Side-chain replacements in an antibody Fv designed against an actinomycete protein

The target was the mycothiol-dependent maleylpyruvate isomerase metal-binding domain-containing protein from Actinomycetes.

Target sequence: MAHLTELHGTAMGEFDRRVREVKLTDWALPTPCADWDVHDLVNHLTTEQLWVPLLLGGARVEEVGDRLDGDNLGEEPITTWEVASREARTAWLAPSSLESTVHLSFGDAPAELYLWQMTFDLTVHAWDLARALGTDERLDPDLVKEVHAWLSDQDLGPGPMFGAPVEVGPDASPQDRLIARTGRTP

Starting Fv, with the heavy chain (HC) and light chain (LC) each numbered sequentially: VH: QVQLQESGPGLVKPSETLSLTCTVSGGSIKDHYWNWIRQPPGKGLEWIGYVFGSTIKNYNPSLKSRVSVSVDTSKNQFSLNLGSVTAADTAVYYCARNLSKATPEGKGGLLLPAVYWGQGTLVTVSS VL: QSALTQPASVSGSPGQSITISCTGTSSDIGGNNYVSWYQQHPGKAPKLMIYDVSYRPSGVSNRFSGSKSGNTASLTISGLQAEDEADYYCSSYTDNGNAVFGGGTKLTVL

Structure prediction before any mutation:
Amino acid sequence: MAHLTELHGTAMGEFDRRVREVKLTDWALPTPCADWDVHDLVNHLTTEQLWVPLLLGGARVEEVGDRLDGDNLGEEPITTWEVASREARTAWLAPSSLESTVHLSFGDAPAELYLWQMTFDLTVHAWDLARALGTDERLDPDLVKEVHAWLSDQDLGPGPMFGAPVEVGPDASPQDRLIARTGRTP
Amino acid sequence: QVQLQESGPGLVKPSETLSLTCTVSGGSIKDHYWNWIRQPPGKGLEWIGYVFGSTIKNYNPSLKSRVSVSVDTSKNQFSLNLGSVTAADTAVYYCARNLSKATPEGKGGLLLPAVYWGQGTLVTVSS
Amino acid sequence: QSALTQPASVSGSPGQSITISCTGTSSDIGGNNYVSWYQQHPGKAPKLMIYDVSYRPSGVSNRFSGSKSGNTASLTISGLQAEDEADYYCSSYTDNGNAVFGGGTKLTVL
């Protein structure tokens, strides 16, 4: 429990520092997510943060409806990300948050699973954003190790966000192995 | 790769409780949805229920009054109890794990279909 | 009975394409529901062929494809082969989180 919330904090930091590097001319750059430019990628994770306090607070998806559909970044995208991420982090750090159940469209899920999914999404998309911007792609080594270990018990097949695992050489770094596992070329 | 194996009595008398155990190997029982699904001879598939951990459970409304599912993390097993059985409960019983989803995807549509199935075990209800 | 309607049987010749339909309602197929398809050979457990309407798990041939329009999901098998002869089930989760199956379709390869 405490370890997962620390990993989440590390993953949030990895994505946050790349968001702060986005320049006014970068928002339309393509990303490794085939259908997403930088704006789409940052909007995706900002929207995911906006869901967190609602779901941890006991809201049901149908009660929220379509309020979070579409563009949530608006005129000040980096500021919007910062506020959303801070409020989501605060909700995760609240006492007993990981013991709760979140109410999803198609059934309940433990908050701990939701936090693992969020941590993985932040980690991989931090790399996507760095690749799109041409900035430092290095992720925290302990985060990489723990996320990869968790992912080994998950199914990751071809889909909109992930392709078939990419081959890597015998000397590939732990990070390259994680990135290749998701169908991305390191 | 995860593997599932059903075990339990193949013959159960009417009005008694049908009890089955699914043993999971090659993966952890944690953080997944685990199902019981049955198939009467010559008929289609019928979902019985699923469990996630010790507290998140959902059952087929037509069976809910007679069914319970439980998890034993120390043995990496989950179990089915179906009470007050009749001949209509004769079926091949499968345990299965849902496909997992690694990302949150906003509204959290996380219930993906069963992907890893046991081989099935026939349970006959007969006096 | 099953909440989802499938034809009882379909048939085709080797090399042909066939489509199996699965019809439900806005609460199990037509909305944002995830639709899946299973193949079951006699005496065997079902095998997941398609999930989330159109995605294939690793190891499933690209001859299998899925789609959805309105309240009807479809499984298409192209280039039919003898080993495709099996029972096929569609499945979905309803808005209440209940899993439902179609009644099954027997595919015969002539």

All structures and effects described here came from comparing computed predictions, and none was measured.

The first mutant carried HC L99I/E105F. In the starting design, which served as the template, L99 lay against target D155 and E105 only grazed target E48. The mutant ranked lower and was discarded. Both new residues made the same contacts as the old ones, so the contacts did not explain the decline.

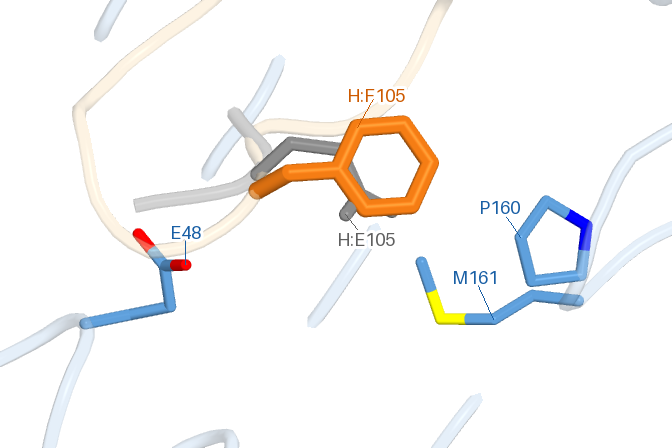
HC E105F is shown near target E48, P160 and M161, with the old side chain in gray, the new one in orange and target residues in blue. The close-ups each come from a single predicted structure, whose polar contacts are dashed; the discussion ignores those that don't recur across predictions.

HC A102Y was paired with LC D95Y. A102, in CDR-H3, sat against target F120 and W150, while D95 had marginal contact with target S105 and F106. The predicted effect was strongly negative. Y102 lay against target F120, D121 and F162 and hydrogen-bonded to D121, but left W150, and Y95 found no lasting contact. HC S100 lost hydrogen bonds to target Q154 and D155, suggesting that the large ring displaced the neighboring part of the loop.

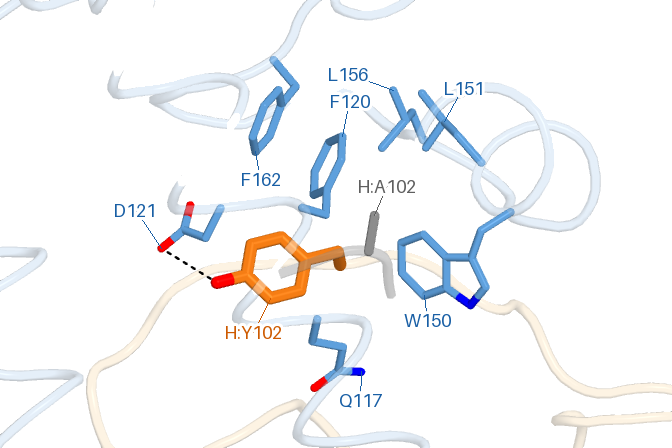
HC A102Y is shown among target F120, D121, W150 and F162.

The same alanine was replaced in HC A102I, together with LC Y55F at a tyrosine that rested on target G159 and P160. This mutant ranked far lower. I102 added target Q154 to its contacts and F55 added P158, but HC H32 and S100 lost hydrogen bonds to the target's D153–D155 segment. Both larger residues at 102 thus coincided with a disturbed S100, which pointed to limited room there, although neither was tested alone.

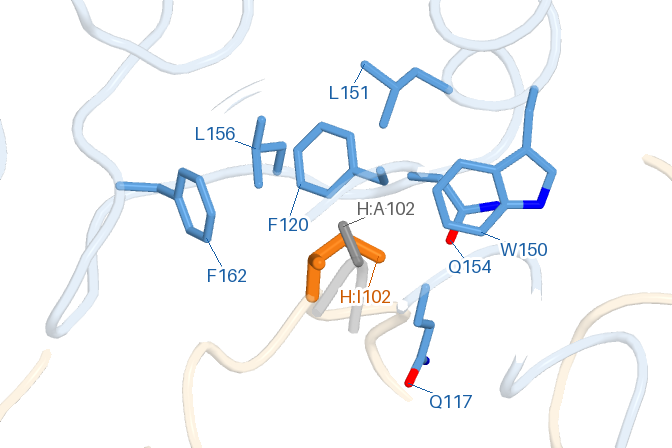
HC A102I is shown with target F120, W150 and Q154.

HC G27S and LC Y55L altered a CDR-H1 glycine that scarcely reached target D153 and the tyrosine on target G159 and P160. The pair was predicted to stabilize the complex, and the mutant became the template. S27 and the backbone of HC S28 hydrogen-bonded to D153, and HC R97 formed a salt bridge with it. L55 had no steady contact, HC S100 no longer packed against target Q154, and LC Y51 lost its bond to the target P158 backbone. The new partners for the D153 carboxylate probably outweighed these losses and the nearby negative charge of HC D31.

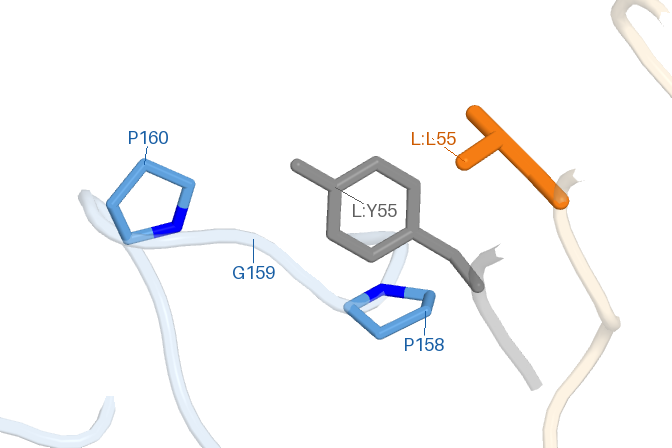
LC Y55L is shown beside target P158, G159 and P160.

HC K107H/G109I followed. In the template, K107 lay along target W51 and V61, formed a salt bridge with D69, and hydrogen-bonded to G65 and S105, whereas G109 brushed target L104 and S105. The mutant ranked lower. H107 kept W51 and bonded to target E48, and I109 packed against target L104, L113 and Q117. However, the D69 salt bridge and the newly gained bonds to D153 disappeared. The shorter, largely uncharged histidine was probably a poor substitute for lysine.

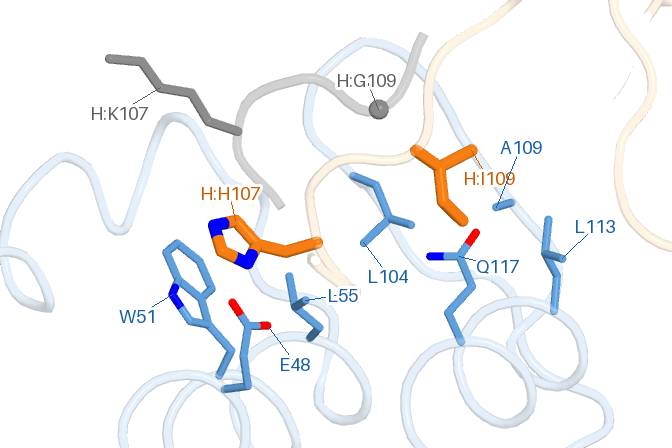
HC K107H/G109I is shown with target E48, W51, L104 and L113, with the old binder overlaid on the new pose.

HC A102E/E105R replaced the alanine against target F120 and W150 and the glutamate at the edge of target E48. It was predicted to destabilize the complex greatly. No reliable binding position emerged, so new contacts could not be assigned. A carboxylate would plausibly be too large and too polar for the aromatic site around 102, though the arginine may also have contributed.

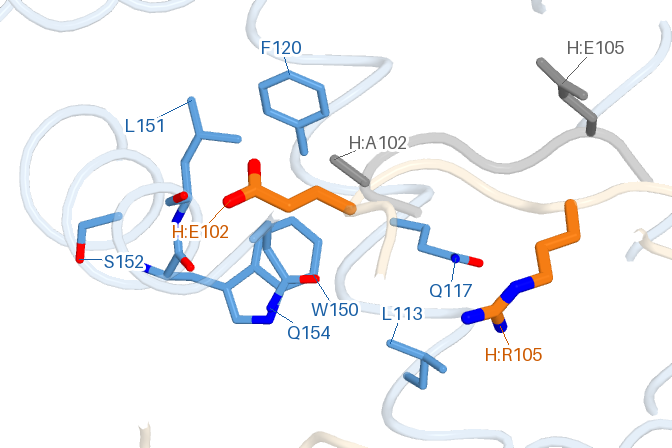
HC A102E/E105R is overlaid on the template pose near target Q117, F120 and W150.

In HC S27G/G106L, the serine bonded to target D153 reverted to glycine, and a glycine whose backbone bonded to target E48 became leucine. The predicted effect was strongly negative, and the Fv could not be placed with confidence. Because the starting design had tolerated G27, a poor fit of the branched leucine was the likelier cause, but this was not isolated.

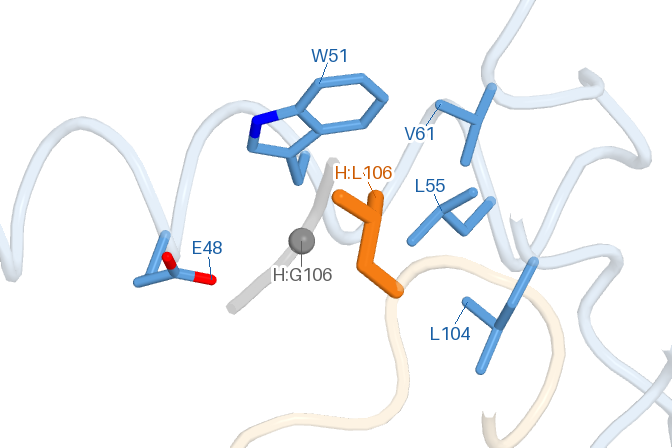
HC G106L is overlaid on the template pose near target E48, W51 and L55.

HC K107S was combined with LC N33L. The lysine spanned target W51, V61 and D69, and the asparagine rested on target F106. The mutant ranked far below the template. Its placement was uncertain, but serine would be expected to supply neither the long nonpolar stem nor the charge of lysine.

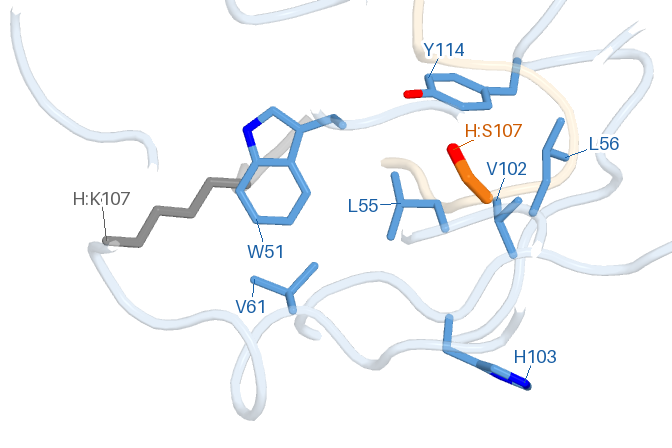
HC K107S is overlaid on the template pose near target W51, L55 and V61.

HC K107S was also tried with LC Y34S, which replaced another residue lying on target F106. This combination was predicted to destabilize the complex severely. The Fv adopted a different pose, with S107 just reaching target M161 and F162 and S34 bonding to target D153 and D155. The replacement shared by these two mutants suggested that K107 helped to hold the original orientation.

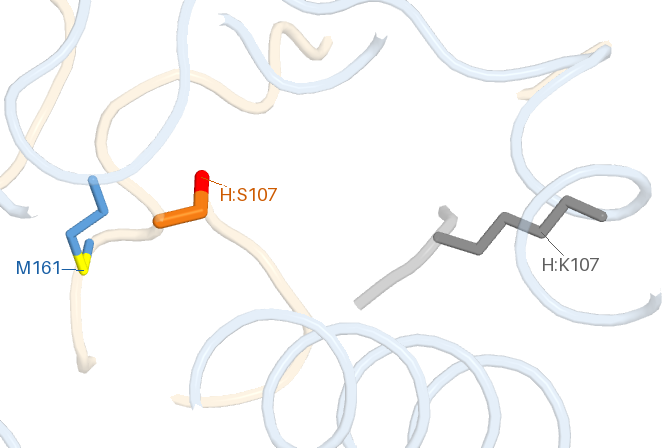
HC K107S is shown near target M161, with the old binder overlaid on the new pose.

HC Y33H/G106S changed a tyrosine bonded to the backbone of target D108 and the glycine bonded to target E48. The predicted effect was about neutral, and the template was retained. H33 made no persistent contact, and HC K107 left target V61. S106, however, kept the backbone bond, added side-chain bonds to target E48 and Y114, and packed against W51 and Y114. The gains and losses may have cancelled.

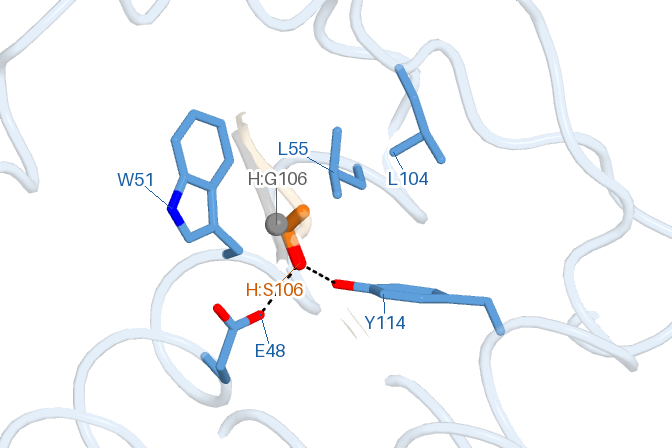
HC G106S is shown with target E48, W51 and Y114.

In HC K101L/P104A, the original lysine bonded through its backbone to target Q117, and the proline nestled among target Y114, Q117, M118 and D121. The mutant ranked far lower. A104 retained only Q117, L101 lay against target D155, and HC R97 and S100 lost bonds to the D153–D155 segment. The proline ring had probably both filled its site and stiffened the loop, although the two replacements could not be separated.

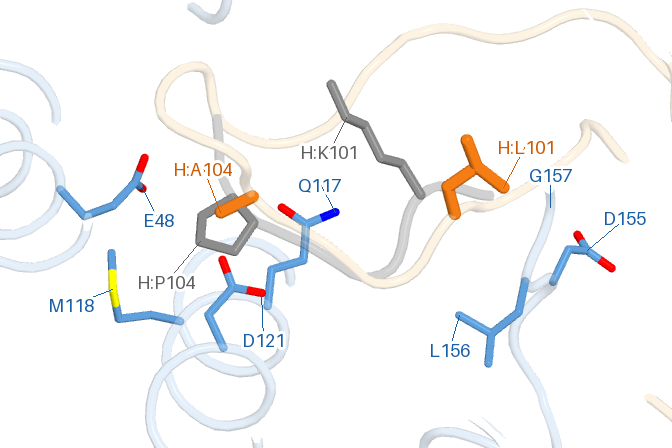
HC K101L/P104A is shown with target Q117, M118, D121 and D155.

HC H32R/K107F replaced a histidine bonded to the side chain and backbone of target D153, along with the lysine paired with target D69. The predicted effect was strongly negative. No dependable pose was obtained. Phenylalanine could not have kept the salt bridge, and arginine may have been too long to reproduce the histidine's bonds.

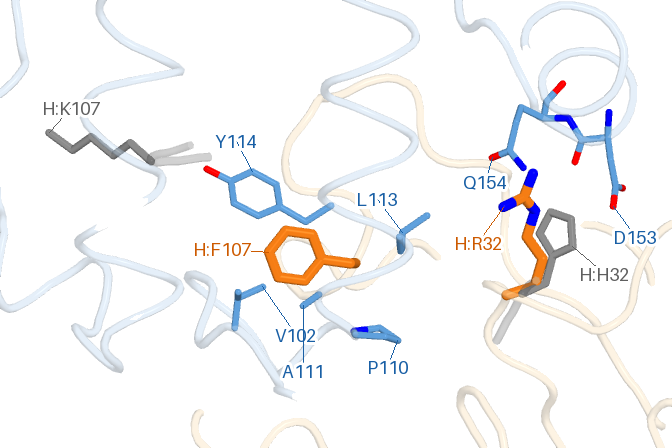
HC H32R/K107F is overlaid on the template pose with target L113, Y114, D153 and Q154.

HC T103F/G106P altered a threonine touching target F120 and F162 and the glycine bonded to target E48. The mutant ranked higher and was adopted as the template. F103 packed against the same two phenylalanines and made a backbone bond to target Q117. P106 exchanged the E48 bond for packing against target W51 and L55 and backbone bonds to S105. An aromatic ring probably filled the nonpolar site better than threonine, while proline may have fixed a suitable turn, but the gain could be assigned only to the pair.

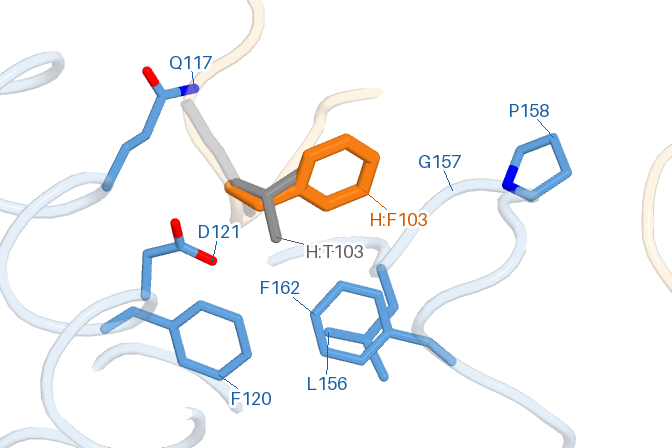
HC T103F is shown among target Q117, F120, L156 and F162.

In HC Y33T/L111E, the tyrosine had bonded to the target D108 backbone, and the leucine had covered target F106 and G107. These replacements were predicted to destabilize the complex. T33 had no stable contact, while E111 still packed against F106 and bonded to its backbone but left G107. The missing D108 bond and a charge beside an aromatic ring were both plausible costs.

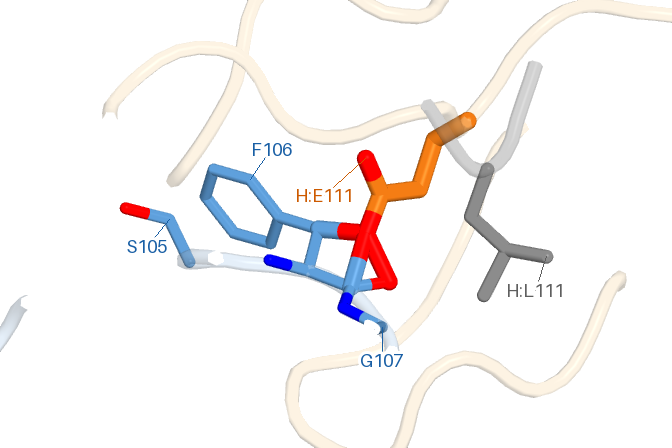
HC L111E is shown beside target S105, F106 and G107.

HC L110I was joined by the reversion LC L55Y. L110 touched target L104, L113 and Q117, and LC L55 by now rested on target P158. The predicted effect was positive, and both replacements were carried forward. I110 kept L104 and L113 and traded Q117 for target G107 and A109. Y55 stayed on P158, and LC Y34 left target F106. Isoleucine may have matched this nonpolar surface better, or the tyrosine ring may have covered the proline more fully.

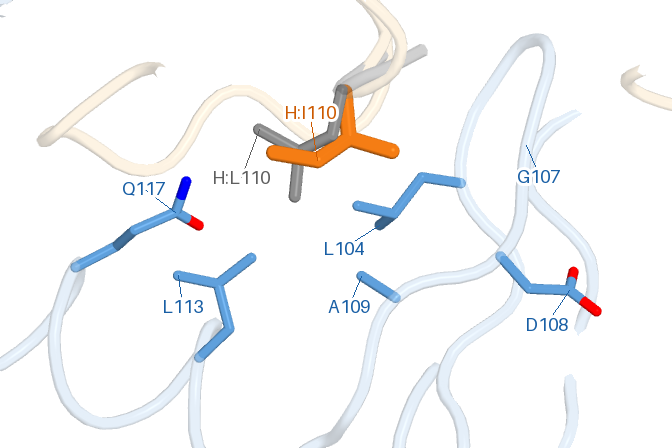
HC L110I is shown with target L104, G107, A109 and L113.

HC Y33H/P106Q replaced the tyrosine bonded to target D108 and the proline against target W51 and L55. The mutant ranked below the template. H33 only skimmed target F106. Q106 kept the proline's contacts and added bonds to target E48 and Y114, yet HC F103 and K107 lost backbone bonds and HC I110 left target L104. The added bonds apparently did not make up for a less well seated loop and the loss of the tyrosine.

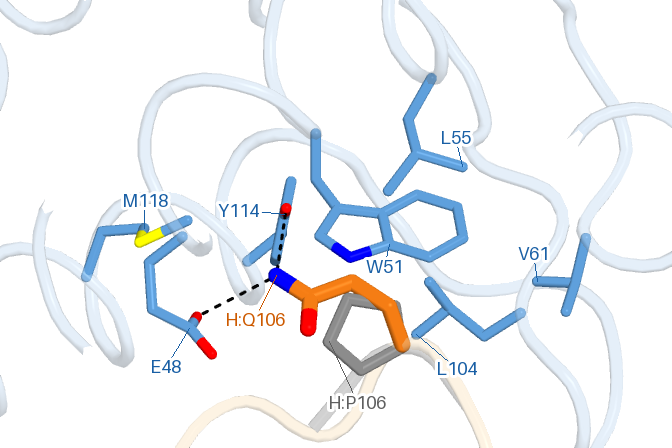
HC P106Q is shown with target E48, W51, L55 and Y114.

HC H32Y was paired with LC T94G. The histidine bonded to and packed against target D153, and the threonine had only slight contact with target F106. The mutant ranked far lower. Y32 still bonded to D153, but the pose shifted, HC S27 and S28 lost their bonds to that residue, and HC R97 lost its salt bridge with target D155. The longer side chain probably kept its own bonds at the expense of its neighbors.

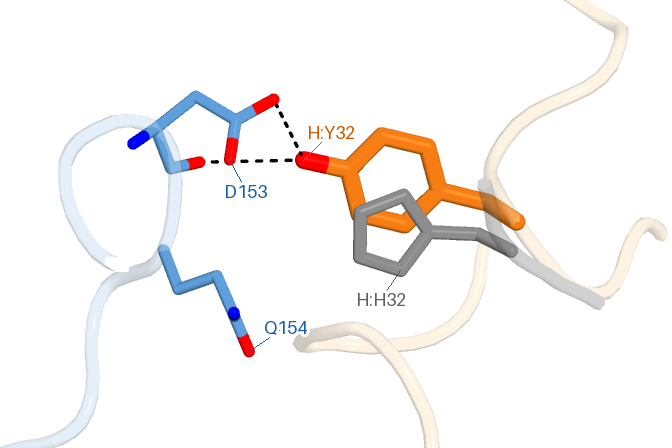
HC H32Y is shown beside target D153 and Q154.

The best design overall was therefore HC G27S/T103F/G106P/L110I, with the light chain back at its starting sequence. It ranked far higher than the starting design, and its interface was predicted with confidence.

Final design: VH: QVQLQESGPGLVKPSETLSLTCTVSGSSIKDHYWNWIRQPPGKGLEWIGYVFGSTIKNYNPSLKSRVSVSVDTSKNQFSLNLGSVTAADTAVYYCARNLSKAFPEPKGGILLPAVYWGQGTLVTVSS VL: QSALTQPASVSGSPGQSITISCTGTSSDIGGNNYVSWYQQHPGKAPKLMIYDVSYRPSGVSNRFSGSKSGNTASLTISGLQAEDEADYYCSSYTDNGNAVFGGGTKLTVL

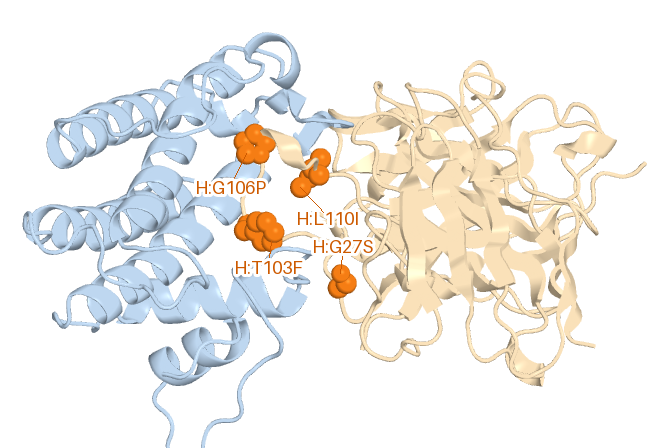
The final complex is shown with the target in pale blue, the binder in pale orange and the side chains that differ from the start as orange spheres.

Taken together, the predictions favored an interface carried mainly by CDR-H3, although paired replacements left each positional preference an inference. At the target's F120, W150 and F162, they favored a small alanine at HC 102 beside an aromatic residue at HC 103. Proline suited HC 104, against target Y114, Q117 and M118, and HC 106, against target W51 and L55. HC 107 called for a long, positively charged lysine reaching target D69. Aliphatic residues suited HC 110 and 111, with isoleucine against target L104, A109 and L113 and leucine over F106.

The target's acidic D153–D155 segment favored hydrogen-bond donors and positive charge, supplied by HC S27, H32, R97 and S100. At the margins, the preferred design kept HC Y33 on the target D108 backbone and light-chain contacts with target F106 and P158. The predictions disfavored mutants with bulk or charge at HC 102, larger residues at HC 32, shorter ones at HC 33, leucine at HC 106, an acid at HC 111, or the loss of HC P104 or K107. Added local contacts generally did not help when the bonds to D153–D155 were lost in exchange.